# Stepwise changes to a minibinder against a 3-hydroxyacyl-ACP dehydratase

The target is a 3-hydroxyacyl-ACP dehydratase, a type of fatty acid synthesis enzyme, from unclassified Desulfobacterales.

Target sequence: MHPLEQRIAAAMRDKPRIEPNGFVSGRFFFHKDFIGFSGHFPGYPILPACVQIASAFFLIRKTTPSGLFPTLLEKAKFILEIHPEDEVRIDCTRLPESGQEAWKAAVYSGKDLAATFHLTFQKAGGDHE

The site spans several helices, a strand and neighboring loops, and the binder has 93 residues.

Starting design: SAREEALRAVEGLPPRKRELALRIIEKLSESPEVAMQFLGLPTETEEARERARERLKDRPDAAYEFFANFVKKFPEPPPWVFRIMLQAVESAR

Predicted complex (target, then binder):
Amino acid sequence: MHPLEQRIAAAMRDKPRIEPNGFVSGRFFFHKDFIGFSGHFPGYPILPACVQIASAFFLIRKTTPSGLFPTLLEKAKFILEIHPEDEVRIDCTRLPESGQEAWKAAVYSGKDLAATFHLTFQKAGGDHE
Amino acid sequence: SAREEALRAVEGLPPRKRELALRIIEKLSESPEVAMQFLGLPTETEEARERARERLKDRPDAAYEFFANFVKKFPEPPPWVFRIMLQAVESAR
């Protein structure tokens, strides 16, 4: 587990909720000292897009065999800023598509939708690592 | 400049990561909206874009600064982390 993944896992509040129908949900609390806020912005920290996407990926990995790697991000929309102390929930739903592992992620700050995006995965053995 | 600092920060990365990182830096030069999305600033409405511009008015190089700092603090992430960052900036349209 690389250092960024360790920091995201440390921000997870509870064990993720996994449903057999291709759903996983996790809750996160990013403390103000979380490294992902560094320099971004002094006095007004905002959670970077890459951390939101990586957090969704780490949740999805808990439902799938090891060896899946993200190959495509699409339809990304960033709707609200996410700050320290926000209660973040990320809901990931598997899309019923041909031949590829595709998921939709929805990121909530409290009750408000803050971001959505789609992730597609490929099995290990390529140069995507 | 902050762009030059980012270029220097990525010089030490392994070839695959360095290639992706250079493409990210190039993409960040294309428009303010690309930079906004990279930083996780909302861009879906004109009101959101105006707030993002206000956040950045005294920080025109913020995206380069963040990326340089990320590379320096997280040299170990696998190439897919950089690919996801590149795709995030490529989707800023």

All structures and outcomes here are computed, and none is measured experimentally.

## Step 1: G40L and R83Y

The binder's loop residue Gly40 grazes target Ile46, Leu47 and Ala49, while Arg83, in helix 6, hydrogen-bonds to the backbone of target Pro70. The pair is expected to reduce affinity sharply. Leu40 meets target Pro48, Ala49, Gln52 and Phe78, and Tyr83 bonds to the target's Thr71 backbone. The added contacts do not explain the drop, though replacing glycine may strain the loop.

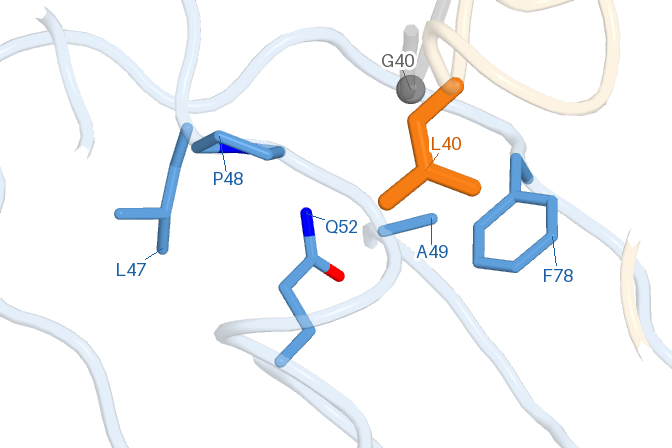
G40L near target Pro48, Ala49 and Phe78, with the old side chain gray, the new one orange and target residues blue. Throughout, dashed lines are the polar contacts of just the one model drawn; the text goes by what most predictions agree on, which may be fewer bonds.

## Step 2: F74L and M85I

Binder Phe74, in a loop, rests on target Pro3, Leu4 and Ile35, and Met85, in helix 6, on target Cys50. Predicted binding is unchanged. Leu74 keeps only Leu4 and Ile85 still meets Cys50, so smaller hydrophobic groups seem adequate.

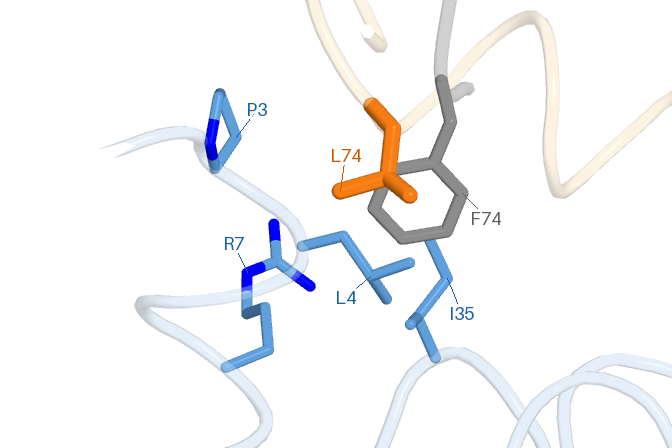
F74L beside target Pro3, Leu4 and Ile35.

## Step 3: P42T and E76K

In the binder's loops, Pro42 lies against target Ile79, Leu80 and Glu81, and Glu76 against target Pro3. The variant ranks about level with the start. Thr42 keeps proline's partners and adds Phe78. Lys76 only brushes target His2, which may be why reversing the charge matters little.

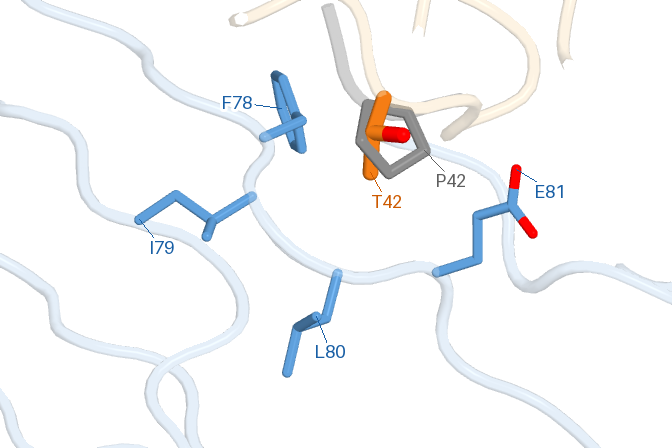
P42T with target Phe78, Ile79, Leu80 and Glu81.

## Step 4: R59K and N69L

The binder's loop residue Arg59 touches target Pro42, and Asn69, in helix 5, skims target Ser38. No real shift in affinity is expected. Lys59 moves to target Phe41 and Leu69 settles against Ser38, a polar partner that probably offers leucine little.

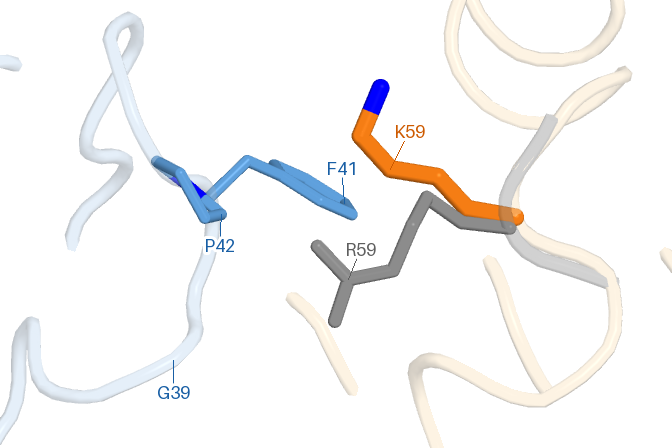
R59K near target Phe41 and Pro42.

## Step 5: A62Q and P79S

Binder Ala62, in helix 5, contacts target Phe41, and Pro79, in helix 6, contacts target Glu129. The ranking holds steady. Gln62 stays on Phe41, while Ser79 largely lets go of Glu129, suggesting that the target's tail contributes little.

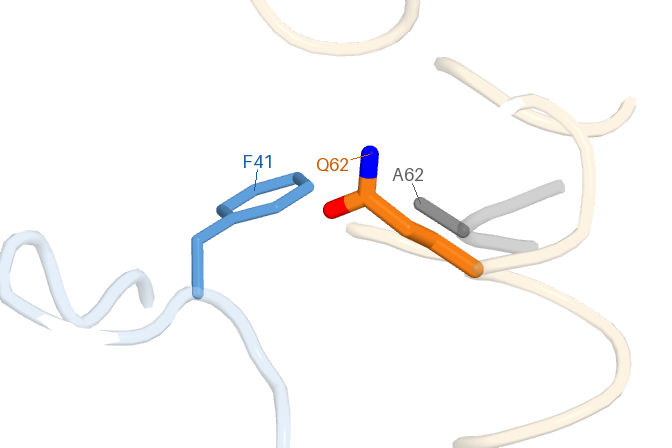
A62Q next to target Phe41.

## Step 6: Q37Y and I84V

Gln37, in binder helix 3, leans on target Phe78, and Ile84, in helix 6, on target Ile53 and Pro70. Predicted binding is reduced. Both new residues keep those partners. Valine may fill the hydrophobic patch less well, or tyrosine may be too bulky.

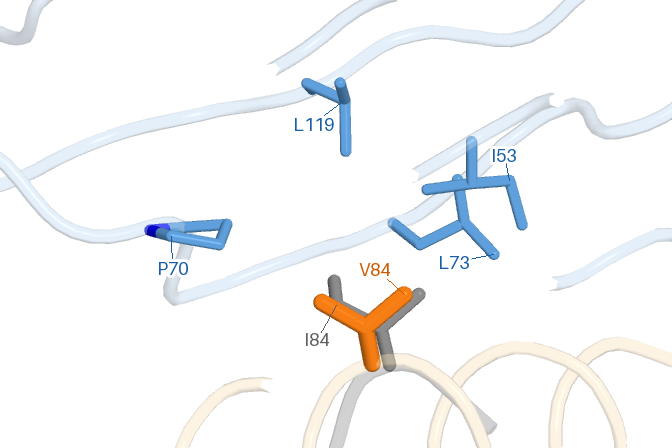
I84V near target Ile53 and Pro70.

## Step 7: K73N and Q87L

Lys73, in binder helix 5, touches target Ile35 and hydrogen-bonds to Ser38. Gln87, in helix 6, bonds to the backbone of target Thr71 and Leu73 and contacts Leu72. This variant ranks far higher, and both changes carry forward.

Asn73 keeps only Ile35, while Leu87 lies along target Pro70, Thr71 and Leu72. Elsewhere, binder Phe38 gains a backbone hydrogen bond with target Ala49. Leucine plausibly suits this largely nonpolar strand better than an amide, whose bonds merely replace those to water, but neither change is tested alone.

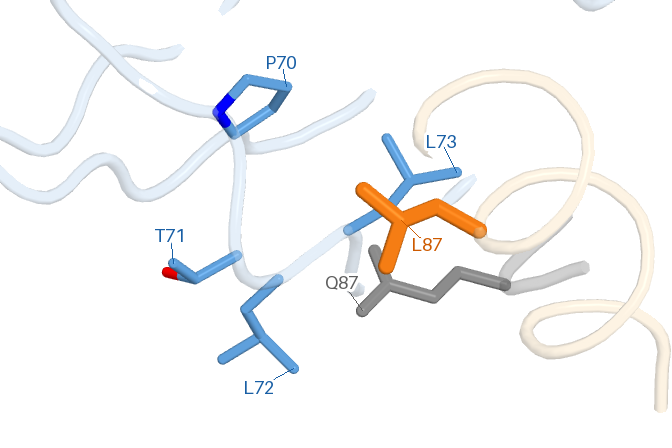
Q87L along target Pro70, Thr71, Leu72 and Leu73.

## Step 8: L56I and F74W

Leu56, in binder helix 4, touches target Phe41, and Phe74 now covers target Pro3, Leu4, Arg7 and Ile35. Against the best design so far, predicted binding is unchanged. Ile56 keeps Phe41 and Trp74 adds target His2. As in step 2, side-chain size at position 74 seems to matter little.

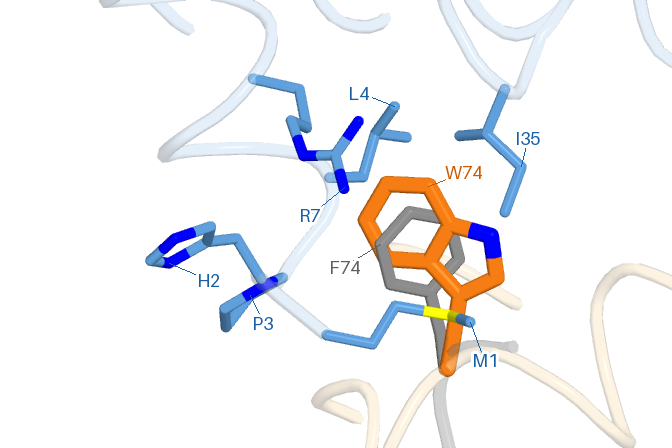
F74W among target His2, Pro3, Leu4, Arg7 and Ile35.

## Step 9: R16E and N73R

Arg16, in binder helix 2, hardly reaches target His128, and Asn73 sits on target Ile35. The design ranks much the same. Glu16 has no lasting target contact, and Arg73 stays on Ile35. Tolerance of a long, positive residue here hints that step 7 owes more to Leu87.

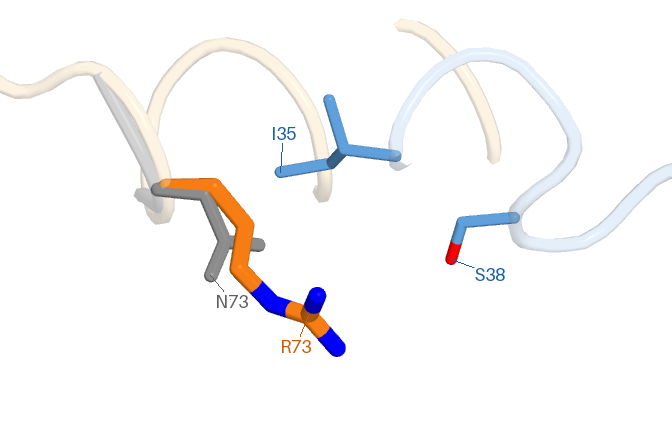
N73R near target Ile35 and Ser38.

## Step 10: Q37L and L39K

In binder helix 3, Gln37 contacts target Phe78 and Leu39 contacts target His40. A large loss of affinity is predicted. Leu37 stays on Phe78, while Lys39 hydrogen-bonds to His40 and touches Phe41. Burying a charge among these rings may cost more than the bonds return, although replacing Gln37 also accompanies the drop in step 6.

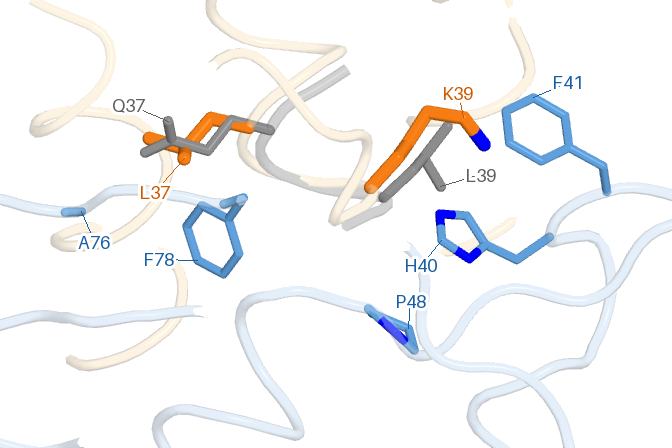
L39K and Q37L with target His40, Phe41 and Phe78.

## Step 11: P42F and R55L

Binder Pro42 rests on target Ile79, Leu80 and Glu81. Arg55, in helix 4, touches target Phe41 and Tyr44 and forms a salt bridge with Glu81. The variant ranks far lower. It cannot be placed reliably on the target, so its contacts are unknown. Leucine cannot form the salt bridge, and phenylalanine may not fit in proline's space.

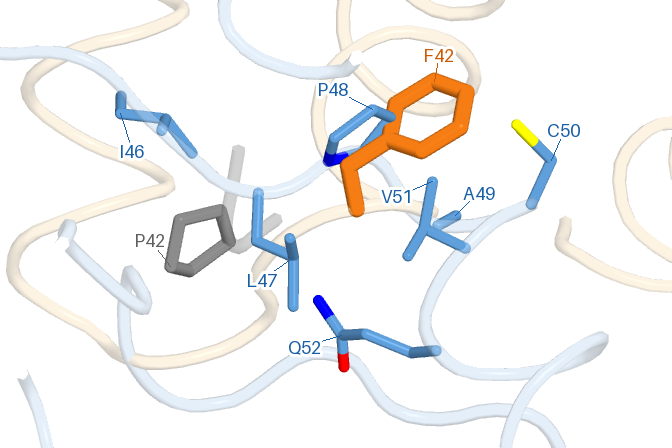
P42F, laid onto the earlier design's pose, near target Ile46 to Gln52.

## Step 12: F66Y and E76N

Phe66, in binder helix 5, sits among target Gly36, His40, Pro48 and Cys50, while Glu76 now just grazes target His2. Predicted binding is improved, and both changes are kept. Tyr66 loses Cys50 but hydrogen-bonds to the Gly36 backbone, and Asn76 remains marginal. The hydroxyl is the likelier cause, since it adds a polar anchor while preserving most of the ring's packing.

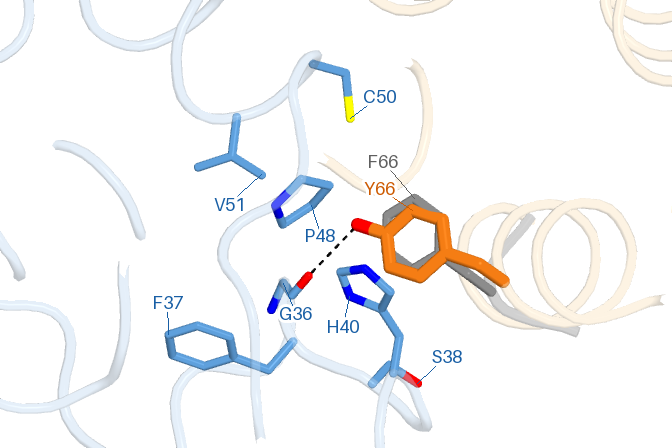
F66Y with target Gly36, His40, Pro48 and Cys50.

## Step 13: A62K and L87F

Binder Ala62 is now only lightly in touch with target Phe41, and Leu87 lines target Pro70, Thr71 and Leu72. These changes are expected to reduce affinity. Lys62 bonds to the target's Gly39 backbone and meets His40 and Phe41, and Phe87 extends to target Leu73 and Leu119. Binder Thr43 loses its backbone bond to target Phe78, so the added bulk may displace the binder.

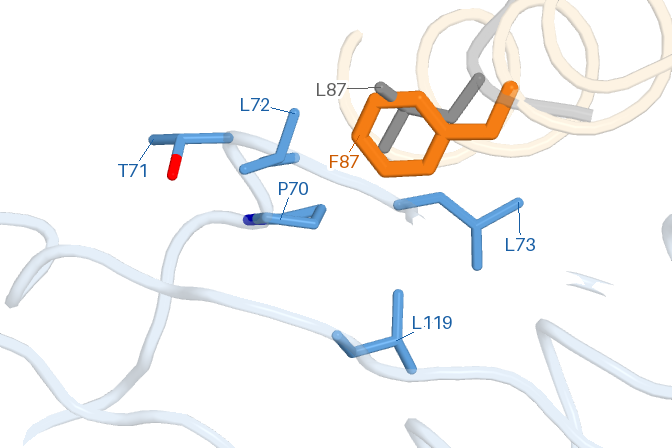
L87F beside target Pro70 to Leu73 and Leu119.

## Step 14: V81S and R83Y

In binder helix 6, Val81 contacts target Leu4, while Arg83 lies on target Phe69 and Pro70 and bonds to the latter's backbone. The pair ranks lower. Ser81 nearly loses Leu4, and Tyr83 keeps only Phe69. Either loss could matter, and this is the second decline involving R83Y.

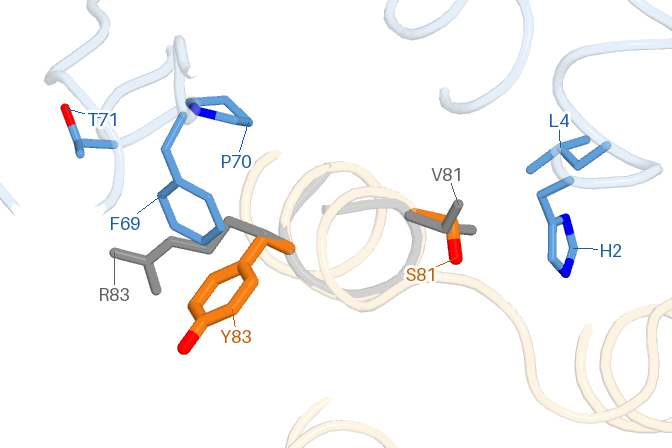
R83Y and V81S near target Leu4, Phe69 and Pro70.

## Step 15: P42V and A62L

Binder Pro42 again starts on target Ile79, Leu80 and Glu81, with Ala62 at the edge of target Phe41. Predicted binding is reduced. Val42 adds Phe78 and Leu62 presses on Phe41, but binder Arg55 and Leu56 lose that ring, and the Phe38 backbone bond to target Ala49 disappears. Leucine may crowd its neighbors, though size alone cannot explain this, since glutamine is tolerated in step 5.

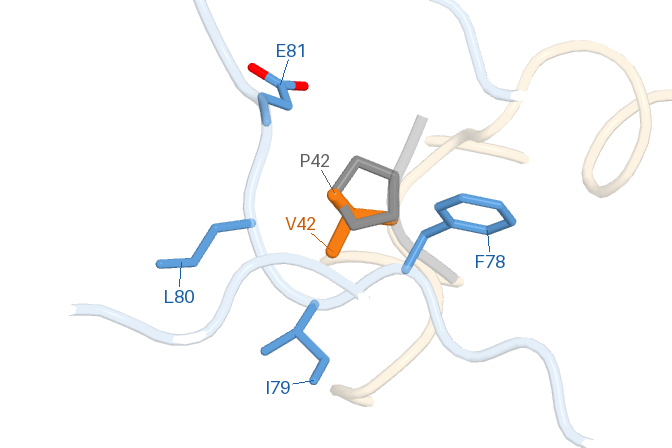
P42V with target Phe78, Ile79, Leu80 and Glu81.

## Step 16: M36A and A88V

Met36, in binder helix 3, makes no stable target contact, and Ala88, in helix 6, falls almost short of target Ala49, Ile53 and Leu73. The pair is expected to enhance affinity, and both changes are retained. Ala36 stays clear of the target, while Val88 reaches Ala49 and binder Glu44 gains a backbone bond with target Phe78. Valine probably fills a small hydrophobic gap, though Ala36 could act indirectly.

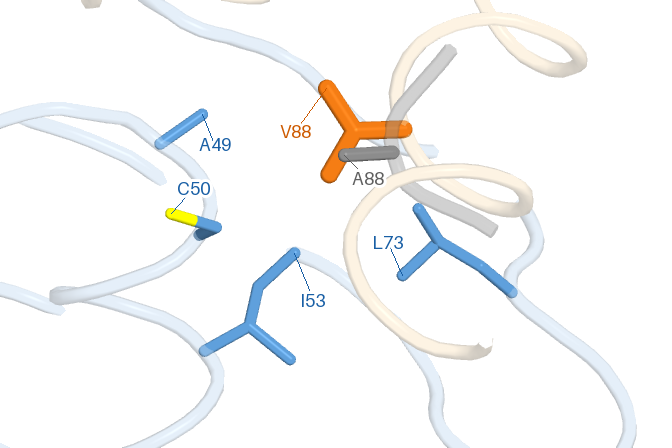
A88V near target Ala49, Ile53 and Leu73.

## Step 17: T43I and F74L

The binder's loop residue Thr43 pairs backbone to backbone with target Phe78, and Phe74 covers target His2, Pro3, Leu4 and Ile35. The ranking is essentially unmoved. Leu74 gives up only His2. Ile43 loses the backbone bond, but binder Glu44 still bonds to the Phe78 backbone and may compensate.

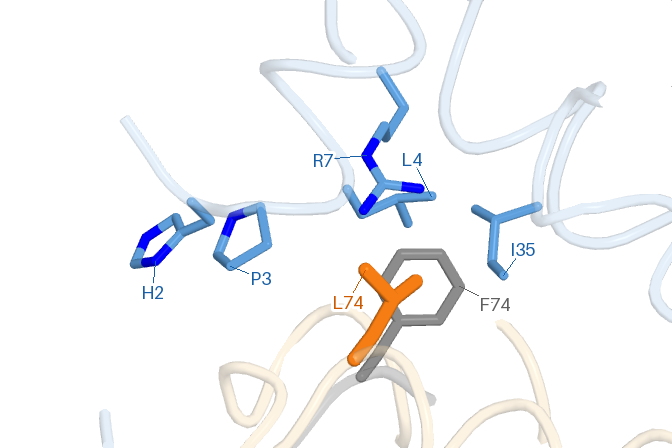
F74L beside target His2, Pro3, Leu4 and Ile35.

## What this target wants from a binder

The best design overall comes from step 16 and carries M36A, F66Y, K73N, E76N, Q87L and A88V. It ranks far higher than the start, with a confidently modelled interface.

Final design: SAREEALRAVEGLPPRKRELALRIIEKLSESPEVAAQFLGLPTETEEARERARERLKDRPDAAYEYFANFVKNFPNPPPWVFRIMLLVVESAR

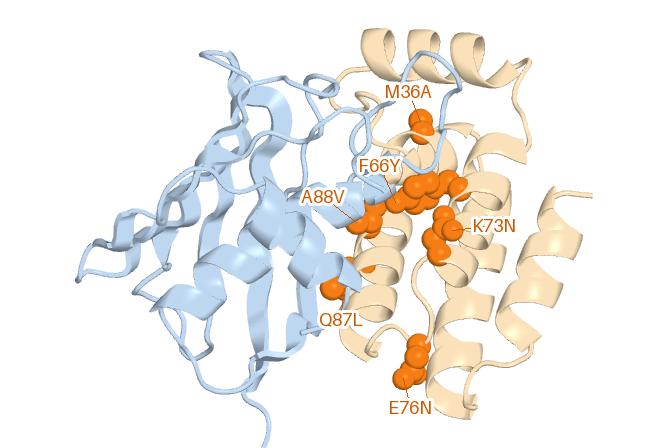
The final complex, with the target pale blue, the binder pale orange and side chains that differ from the start as orange spheres.

Because changes come in pairs, individual preferences are inferences. The predictions favor a hydrophobic face on binder helix 6: Trp80 and Ile84 over the target's Ala54 and Pro70, Val81 on its Leu4, Leu87 along its Pro70 to Leu73 strand, and Val88 on its Ala49. They also favor tyrosine at binder position 66, packed against target His40 and Pro48 and bonded to the Gly36 backbone.

On the other side, the favored design keeps binder Leu39 against target His40 and Phe41, backbone pairing with target Ala49 and Phe78, and the salt bridge from binder Arg55 to target Glu81. Binder position 74 accepts hydrophobic residues of varied size, and positions 73 and 76 tolerate different polar ones.

The predictions argue against replacing binder Gln37, Gly40 or Arg55, or shrinking Val81 or Ile84. They also disfavor variants with lysine at 39, phenylalanine or valine at 42, lysine or leucine at 62, tyrosine at 83 or phenylalanine at 87. Several of these add contacts yet rank lower, so a close fit appears to count for more than extra bulk.